Mutating a minibinder against a HigA antidote protein

The starting design is a 92-residue minibinder that lays four strands against helices and loops of its target, a bacterial addiction module antidote protein of the HigA family. All structures and outcomes here are computed predictions, not laboratory measurements.

Target sequence: MRIPTHPGLVIKEELQARNMSANQLARELGVPANRISEIIRGRRRVTAETALRLATYYGNSPEFWMRLQMNHDLGRAAAEHGKEIKRGVHKAA

Starting design: GSIFIIINDPSFVSKKELKEIIKAKKDLSKKLAFKIIKKAAKLEGYKLKKKDVKKIRAKVLIEDGSGALIIVLFTPKGKRITLVYDFSEKDQ

This is the structural model for those sequences.
Amino acid sequence: MRIPTHPGLVIKEELQARNMSANQLARELGVPANRISEIIRGRRRVTAETALRLATYYGNSPEFWMRLQMNHDLGRAAAEHGKEIKRGVHKAA
Amino acid sequence: GSIFIIINDPSFVSKKELKEIIKAKKDLSKKLAFKIIKKAAKLEGYKLKKKDVKKIRAKVLIEDGSGALIIVLFTPKGKRITLVYDFSEKDQ
């Protein structure tokens, strides 16, 4: 099962395209530098609050960031628990 | 502003195009990258032409039989368009 792209990868590519550092982005967003670095590495989720900050900065919808996180979270859960869930949970009538 | 697009529809690109994306990795041609992001932009109601490309970057990342194509396009008027296409080698 493929795990969809973590929003941190998209942030990393945007920074590279703009010749910006993670620390510069953190300052622009008004957040601690380690929040951005951990998101880029895929070790921290993009919360709704961070999605709003990113969307304000980039001029896009916060739903873009939340949808990336949602797809990633569902993909990870399916990979980790999918067989157990399929075995133990049955479709409602 | 910026326009950000997520595509994970298996039929977004042809099987031949998907193979080309996977083989190219960091060397994806700018011609193919533009073709792909133009198609994505059109689905969002935005019409791109070759004159709208100031800069285009494409990154292909392959991981565990799947991957992502990320294209960032800059227009001369300062608009930015970003495509994230999530794909699986099983979709070939």

On the binder's first strand, F4 and I6 meet a patch around target F64. The second and third strands cover the target helix bearing L9, V10, E13 and A17, while binder S66 and D86 reach the target's N-terminal loop. Each round mutates the incumbent, the best design so far, and is compared with it. Mutation positions always refer to the binder.

1. What does F to V at position 4 do? Binder F4 nestles among target E14, Y58, N60, F64 and W65. Predicted binding is weaker, so the starting design stays. The variant cannot be placed reliably on the target, but a short, branched valine probably fills too little of this largely aromatic pocket.

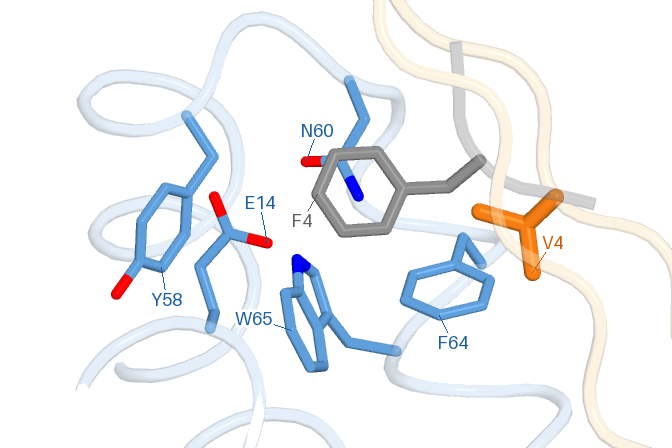
F to V at position 4, with the old side chain gray, the new one orange, and target E14, Y58, N60, F64 and W65 blue. Dashes in these pictures mark polar contacts in a single prediction; some don't hold up in repeat predictions, and the text doesn't count them.

2. How does R to K at position 80 fare? On the fourth strand, R80 rests against target R18, although both are positive. Predicted binding is about the same, and the incumbent remains. Lysine keeps both the contact and the like charge, which likely explains why little changes.

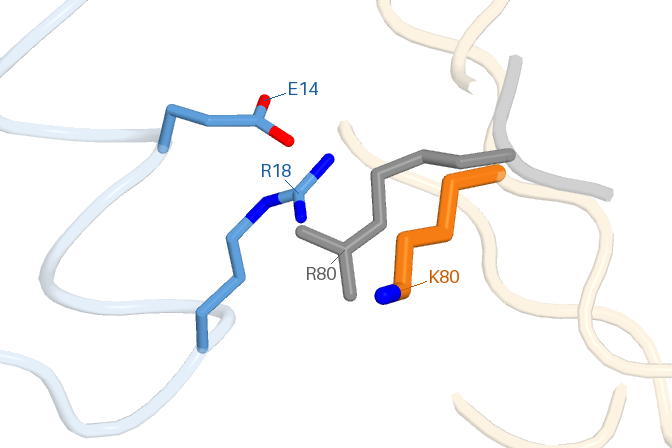
R to K at position 80, with target E14 and R18.

3. What follows from I to P at position 70 with R to D at position 80? Third-strand I70 lies across target L9, V10 and E13, and binder R80 adjoins target R18. The modelled interaction gets much weaker, leaving no dependable arrangement to inspect. Proline lacks the backbone NH used in strand pairing and is a plausible cause, though neither mutation is tested alone.

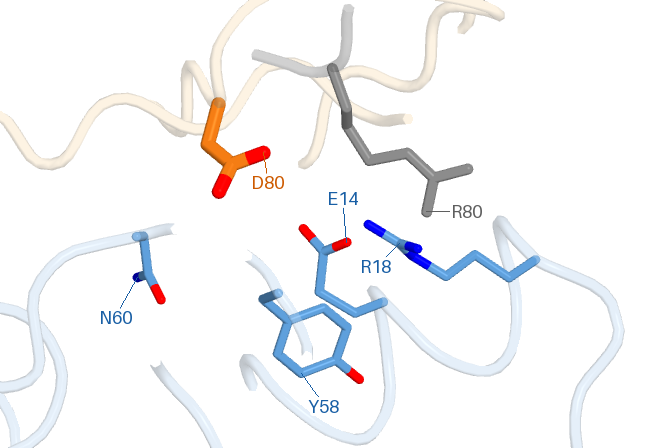
R to D at position 80, overlaid on the earlier design's pose, with target E14, R18, Y58 and N60.

4. What about I to H at position 5 with F to Y at position 74? First-strand I5 only grazes target F64, while third-strand F74 touches target A17. Predicted binding weakens, and the binder's placement becomes uncertain. Both mutations add polarity to hydrophobic side chains and might disturb packing, but their effects cannot be separated.

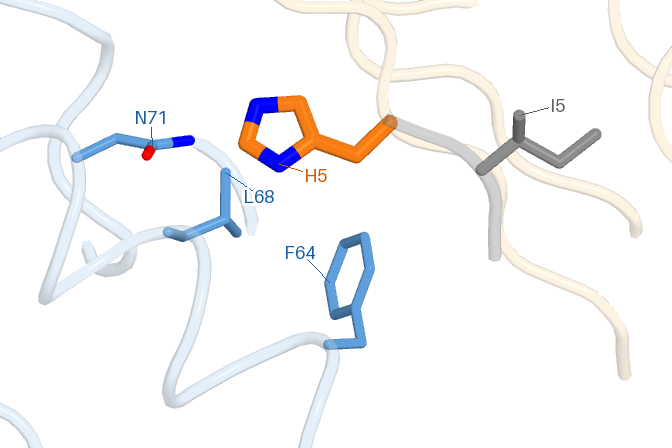
I to H at position 5, overlaid on the earlier design's pose, with target F64, L68 and N71.

5. What happens with V to R at position 84? This fourth-strand valine sits against target V10 and F64. Predicted binding is far weaker. No trustworthy pose emerges, but a long, charged arginine is presumably hard to accommodate between these hydrophobic neighbours.

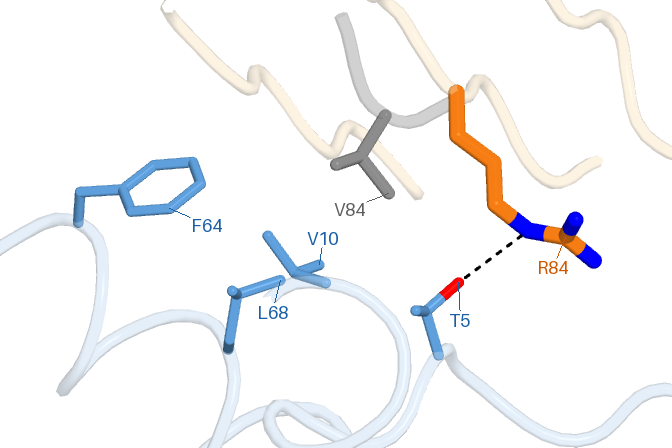
V to R at position 84, with target T5, V10, F64 and L68.

6. How does L to H at position 61 compare? On the second strand, L61 leans on target L9. The modelled interaction gets much stronger, and this variant becomes the incumbent. Histidine keeps the L9 contact. Elsewhere, binder S66 gains a hydrogen bond to the backbone of target I3, and binder V72 and S88 meet target E14 and R2 respectively. Target R2 loses its hydrogen bond with binder G67 and its salt bridge with binder D86. A polar ring may let the binder settle differently, though the local contact alone does not explain the gain.

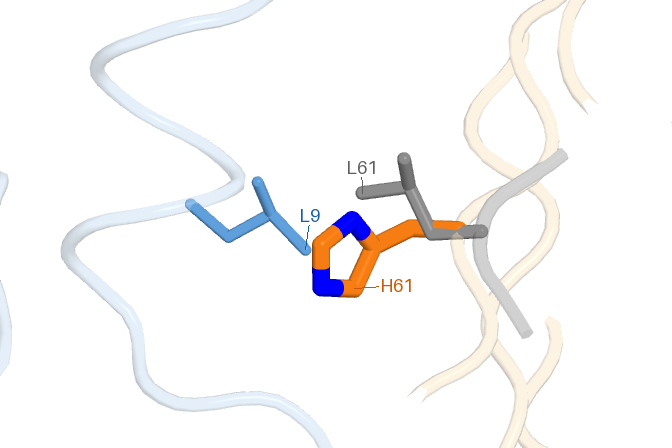
L to H at position 61, with target L9.

7. What comes of F to L at position 4 with R to Y at position 57? Binder F4 occupies the aromatic pocket, and second-strand R57 now forms a salt bridge with target E13, hydrogen-bonds to Q16 and touches A17. Predicted binding is much weaker. Binder L4 shifts to target F64, R67 and L68, while Y57 hydrogen-bonds to target E13 and Q16 without the salt bridge. Leaving the pocket and losing the charge pair could each contribute.

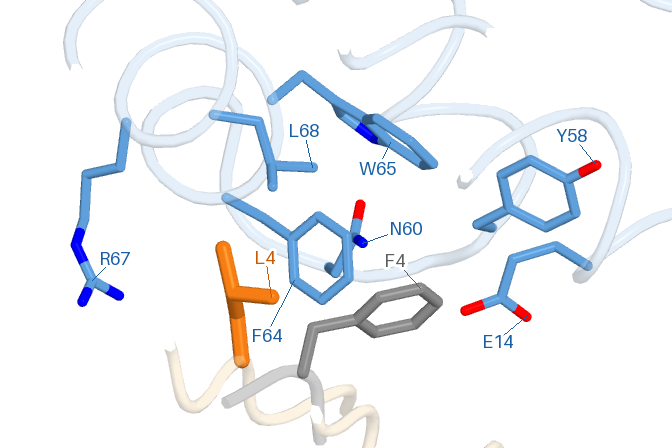
F to L at position 4, with target E14, Y58, N60, F64, W65, R67 and L68.

8. What is the effect of S to M at position 66? This third-strand serine hydrogen-bonds to the backbone of target I3. The modelled interaction weakens sharply. Methionine lies against target R2 without that bond, and binder V84 loses touch with target F64. The target's exposed backbone seems to need a polar partner.

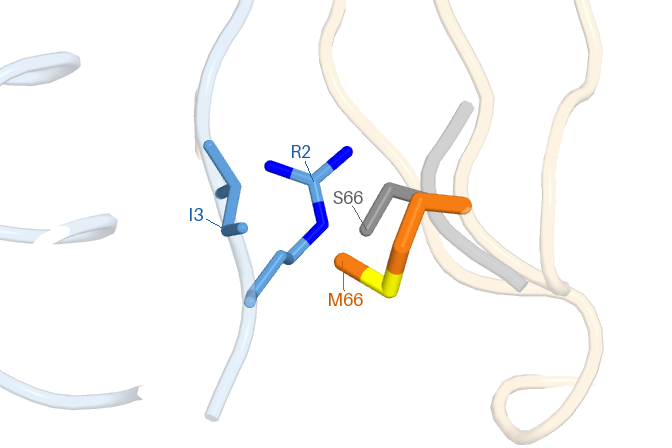
S to M at position 66, with target R2 and I3.

9. How do I to N at position 6 and S to N at position 66 fare together? Binder I6 contacts target F64, R67 and L68, and binder S66 bonds to the backbone of target I3. Predicted binding is stronger, and both mutations are carried forward. Of those partners, N6 keeps only target L68, while N66 retains the backbone bond and also rests against target I3. Binder S2 gains hydrogen bonds with target R18 and Y58, and F4 reaches target V10, although binder V72, V84 and D86 give up some contact. The closer fit at 66 may help, but neither mutation can be credited alone.

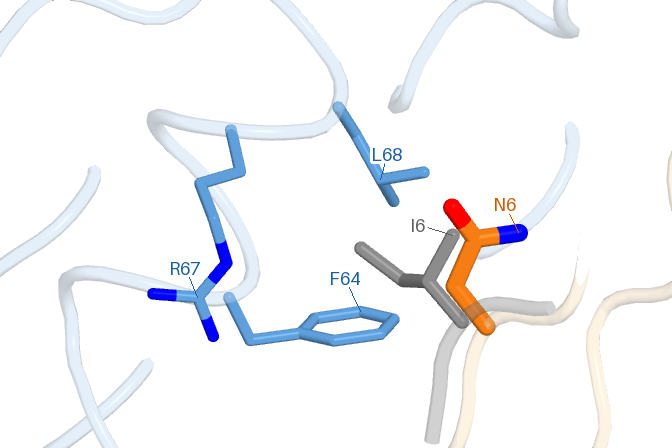
I to N at position 6, with target F64, R67 and L68.

10. What does F to W at position 87 change? Fourth-strand F87 only brushes target R2. Predicted binding is weaker. Tryptophan is equally peripheral, and target T5 regains a hydrogen bond with binder D86 while losing contact with binder A68. These small shifts do not clearly explain the result.

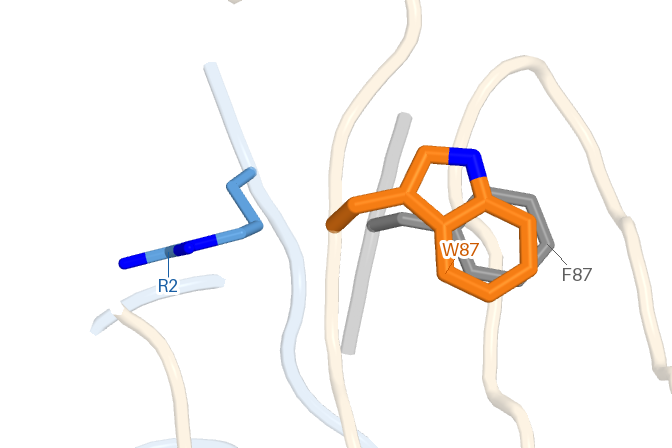
F to W at position 87, with target R2.

11. What results from R to N at position 57 with I to R at position 70? Binder R57 engages target E13, Q16 and A17, and binder I70 covers target L9, V10 and E13. The modelled interaction gets far weaker, with no reliable placement. Asparagine cannot form the salt bridge, and arginine brings charge to a partly hydrophobic surface, so either or both may be responsible.

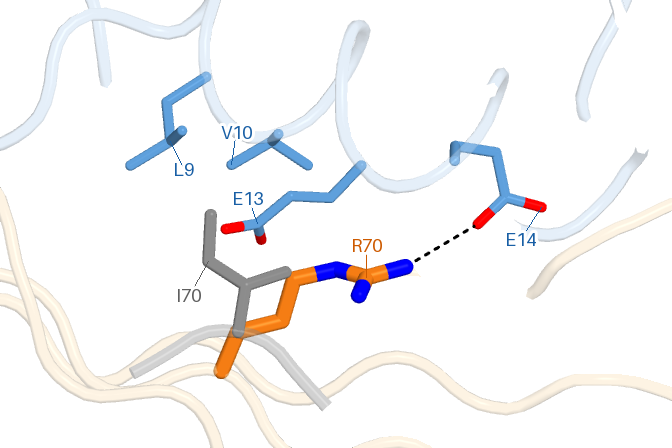
I to R at position 70, with target L9, V10, E13 and E14.

12. Where does I to L at position 3 lead? The binder's I3, on the first strand, has no persistent contact with the target. Predicted binding is essentially unchanged, and the incumbent stays. Leucine finds no lasting partner either, and although binder F4 loses target V10, such a conservative swap away from the interface appears tolerable.

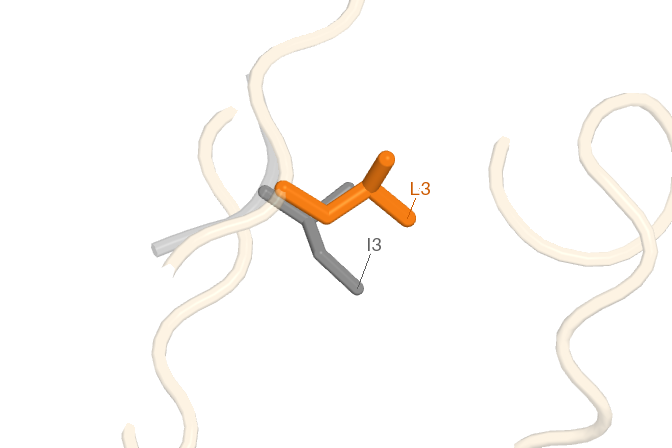
I to L at position 3, with no target residue near enough to draw.

13. What happens with F to K at position 74? Binder F74 now lies against target A17 and R18. Predicted binding strengthens, making this the incumbent. Lysine holds no steady contact with the target, while binder D86 gains a hydrogen bond from its backbone to target R2. A flexible, water-facing side chain may suit this edge better than a ring, but the contacts leave the reason open.

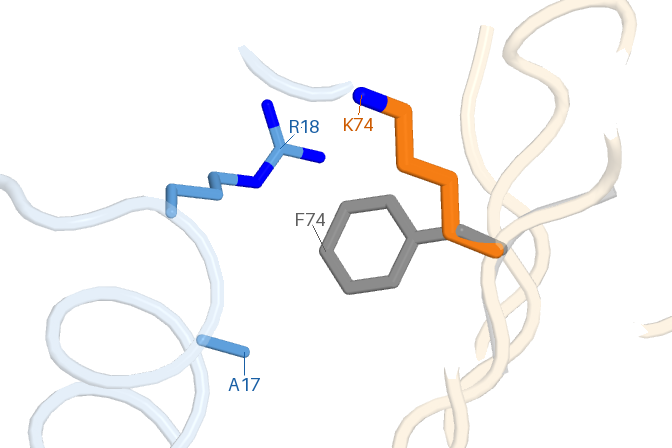
F to K at position 74, with target A17 and R18.

14. What about H to D at position 61 with N to D at position 66? Binder H61 touches target L9 and by now hydrogen-bonds to E13, while N66 lies against target R2 and I3 and bonds to the latter's backbone. The modelled interaction becomes much weaker. D66 keeps its predecessor's contacts, and D61 keeps target L9 but loses the bond to E13. Repulsion from that glutamate is a reasonable inference, although the charge at 66 may also matter.

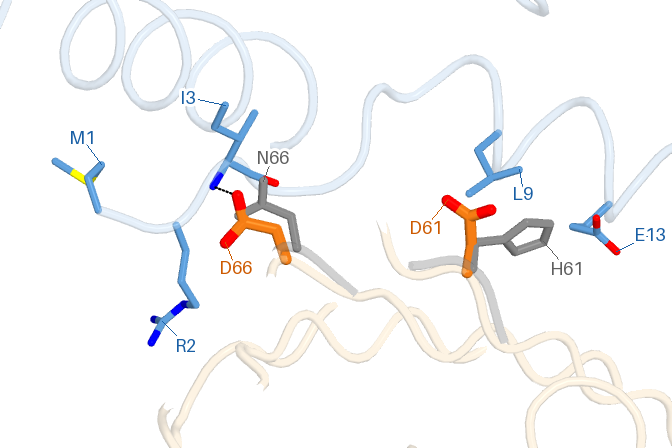
H to D at position 61 and N to D at position 66, with target M1, R2, I3, L9 and E13.

15. How does V to K at position 72 compare? This third-strand valine touches target A17. Predicted binding is weaker. Lysine spreads over target E13, E14 and A17 and forms a salt bridge with E14, while binder R57 and K59 rearrange their bonds to target E13 and Q16. The new charge pairs perhaps fail to repay the cost of confining a long side chain and stripping its water.

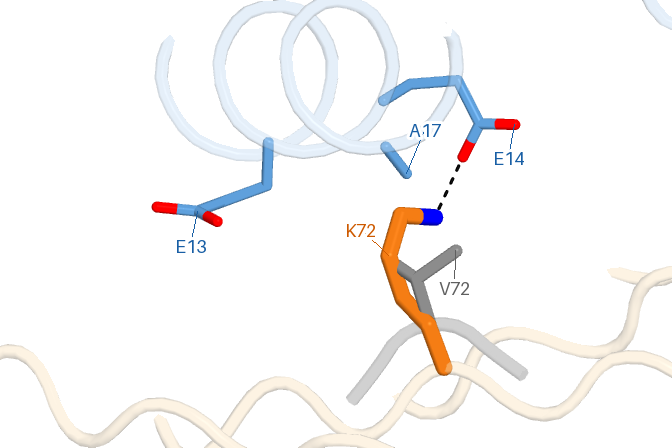
V to K at position 72, with target E13, E14 and A17.

16. What does A to L at position 68 do? Third-strand A68 sits against target T5. The modelled interaction gets far weaker. Leucine reaches target L9 as well, but binder F4 loses target V10, suggesting that the extra bulk props the surfaces apart.

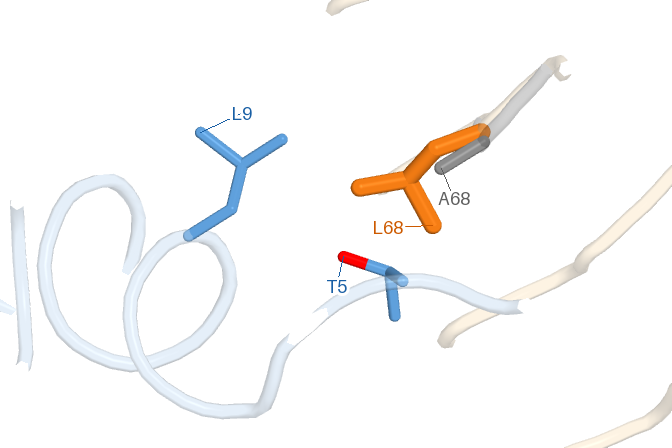
A to L at position 68, with target T5 and L9.

17. How does F to L at position 4 fare on its own? Binder F4 contacts target V10, E14, Y58, N60, F64 and W65. Predicted binding weakens, and the incumbent stands. Leucine keeps target N60, F64 and W65 but misses the rest. Like valine, it is apparently too small to span the pocket.

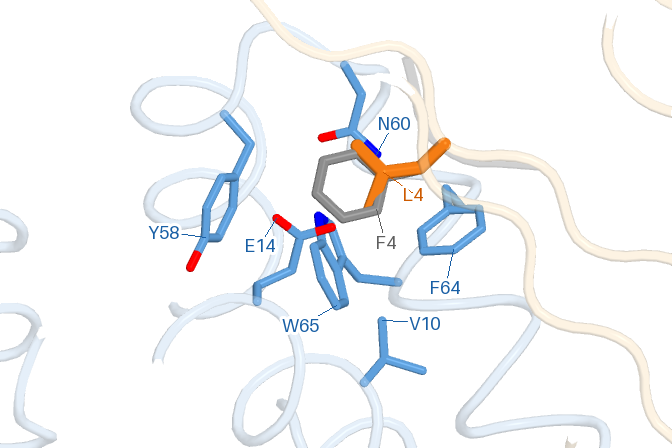
F to L at position 4, with target V10, E14, Y58, N60, F64 and W65.

The best design overall is the incumbent from round 13, with a confidently modelled interface and much stronger predicted binding than the start. It carries I to N at position 6, L to H at position 61, S to N at position 66 and F to K at position 74.

Final design: GSIFININDPSFVSKKELKEIIKAKKDLSKKLAFKIIKKAAKLEGYKLKKKDVKKIRAKVHIEDGNGALIIVLKTPKGKRITLVYDFSEKDQ

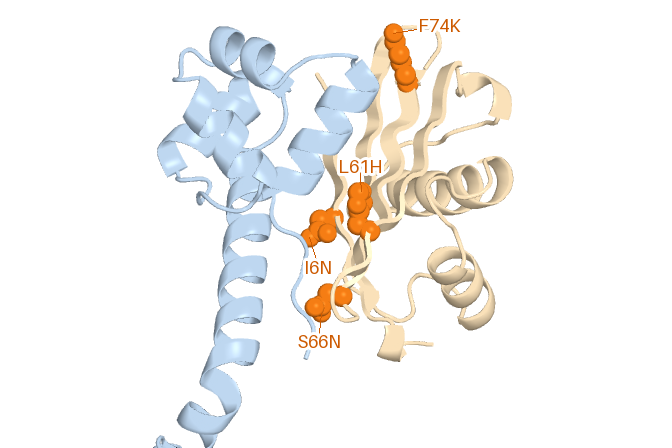
The whole final complex, with the target pale blue, the binder pale orange and side chains that differ from the start as orange spheres.

Against this target, the predictions favor a closely fitted hydrophobic centre with polar edges. Phenylalanine at binder position 4 spans the pocket around target Y58, F64 and W65. Compact nonpolar side chains suit the neighbouring surface: binder A68 against target T5, V72 against A17 and V84 against V10. Binder I70, over target L9 and V10, probably belongs with them, though it changes only in paired mutations.

Around that centre, the predictions favor histidine at 61, beside target L9 and E13, and lysine over phenylalanine at 74. Position 66 appears to want a neutral hydrogen-bonding partner for the backbone of target I3. The asparagines at 6 and 66 are supported only as a pair, and the case for arginine at 57, facing target E13 and Q16, also rests on paired mutations.

The predictions disfavor smaller side chains at 4, leucine at 68, methionine at 66, tryptophan at 87 and long positive side chains at 72 or 84. Less certainly, they disfavor proline or arginine at 70 and aspartates at 61 and 66. As positions 68 and 72 show, an added contact or salt bridge need not mean stronger predicted binding.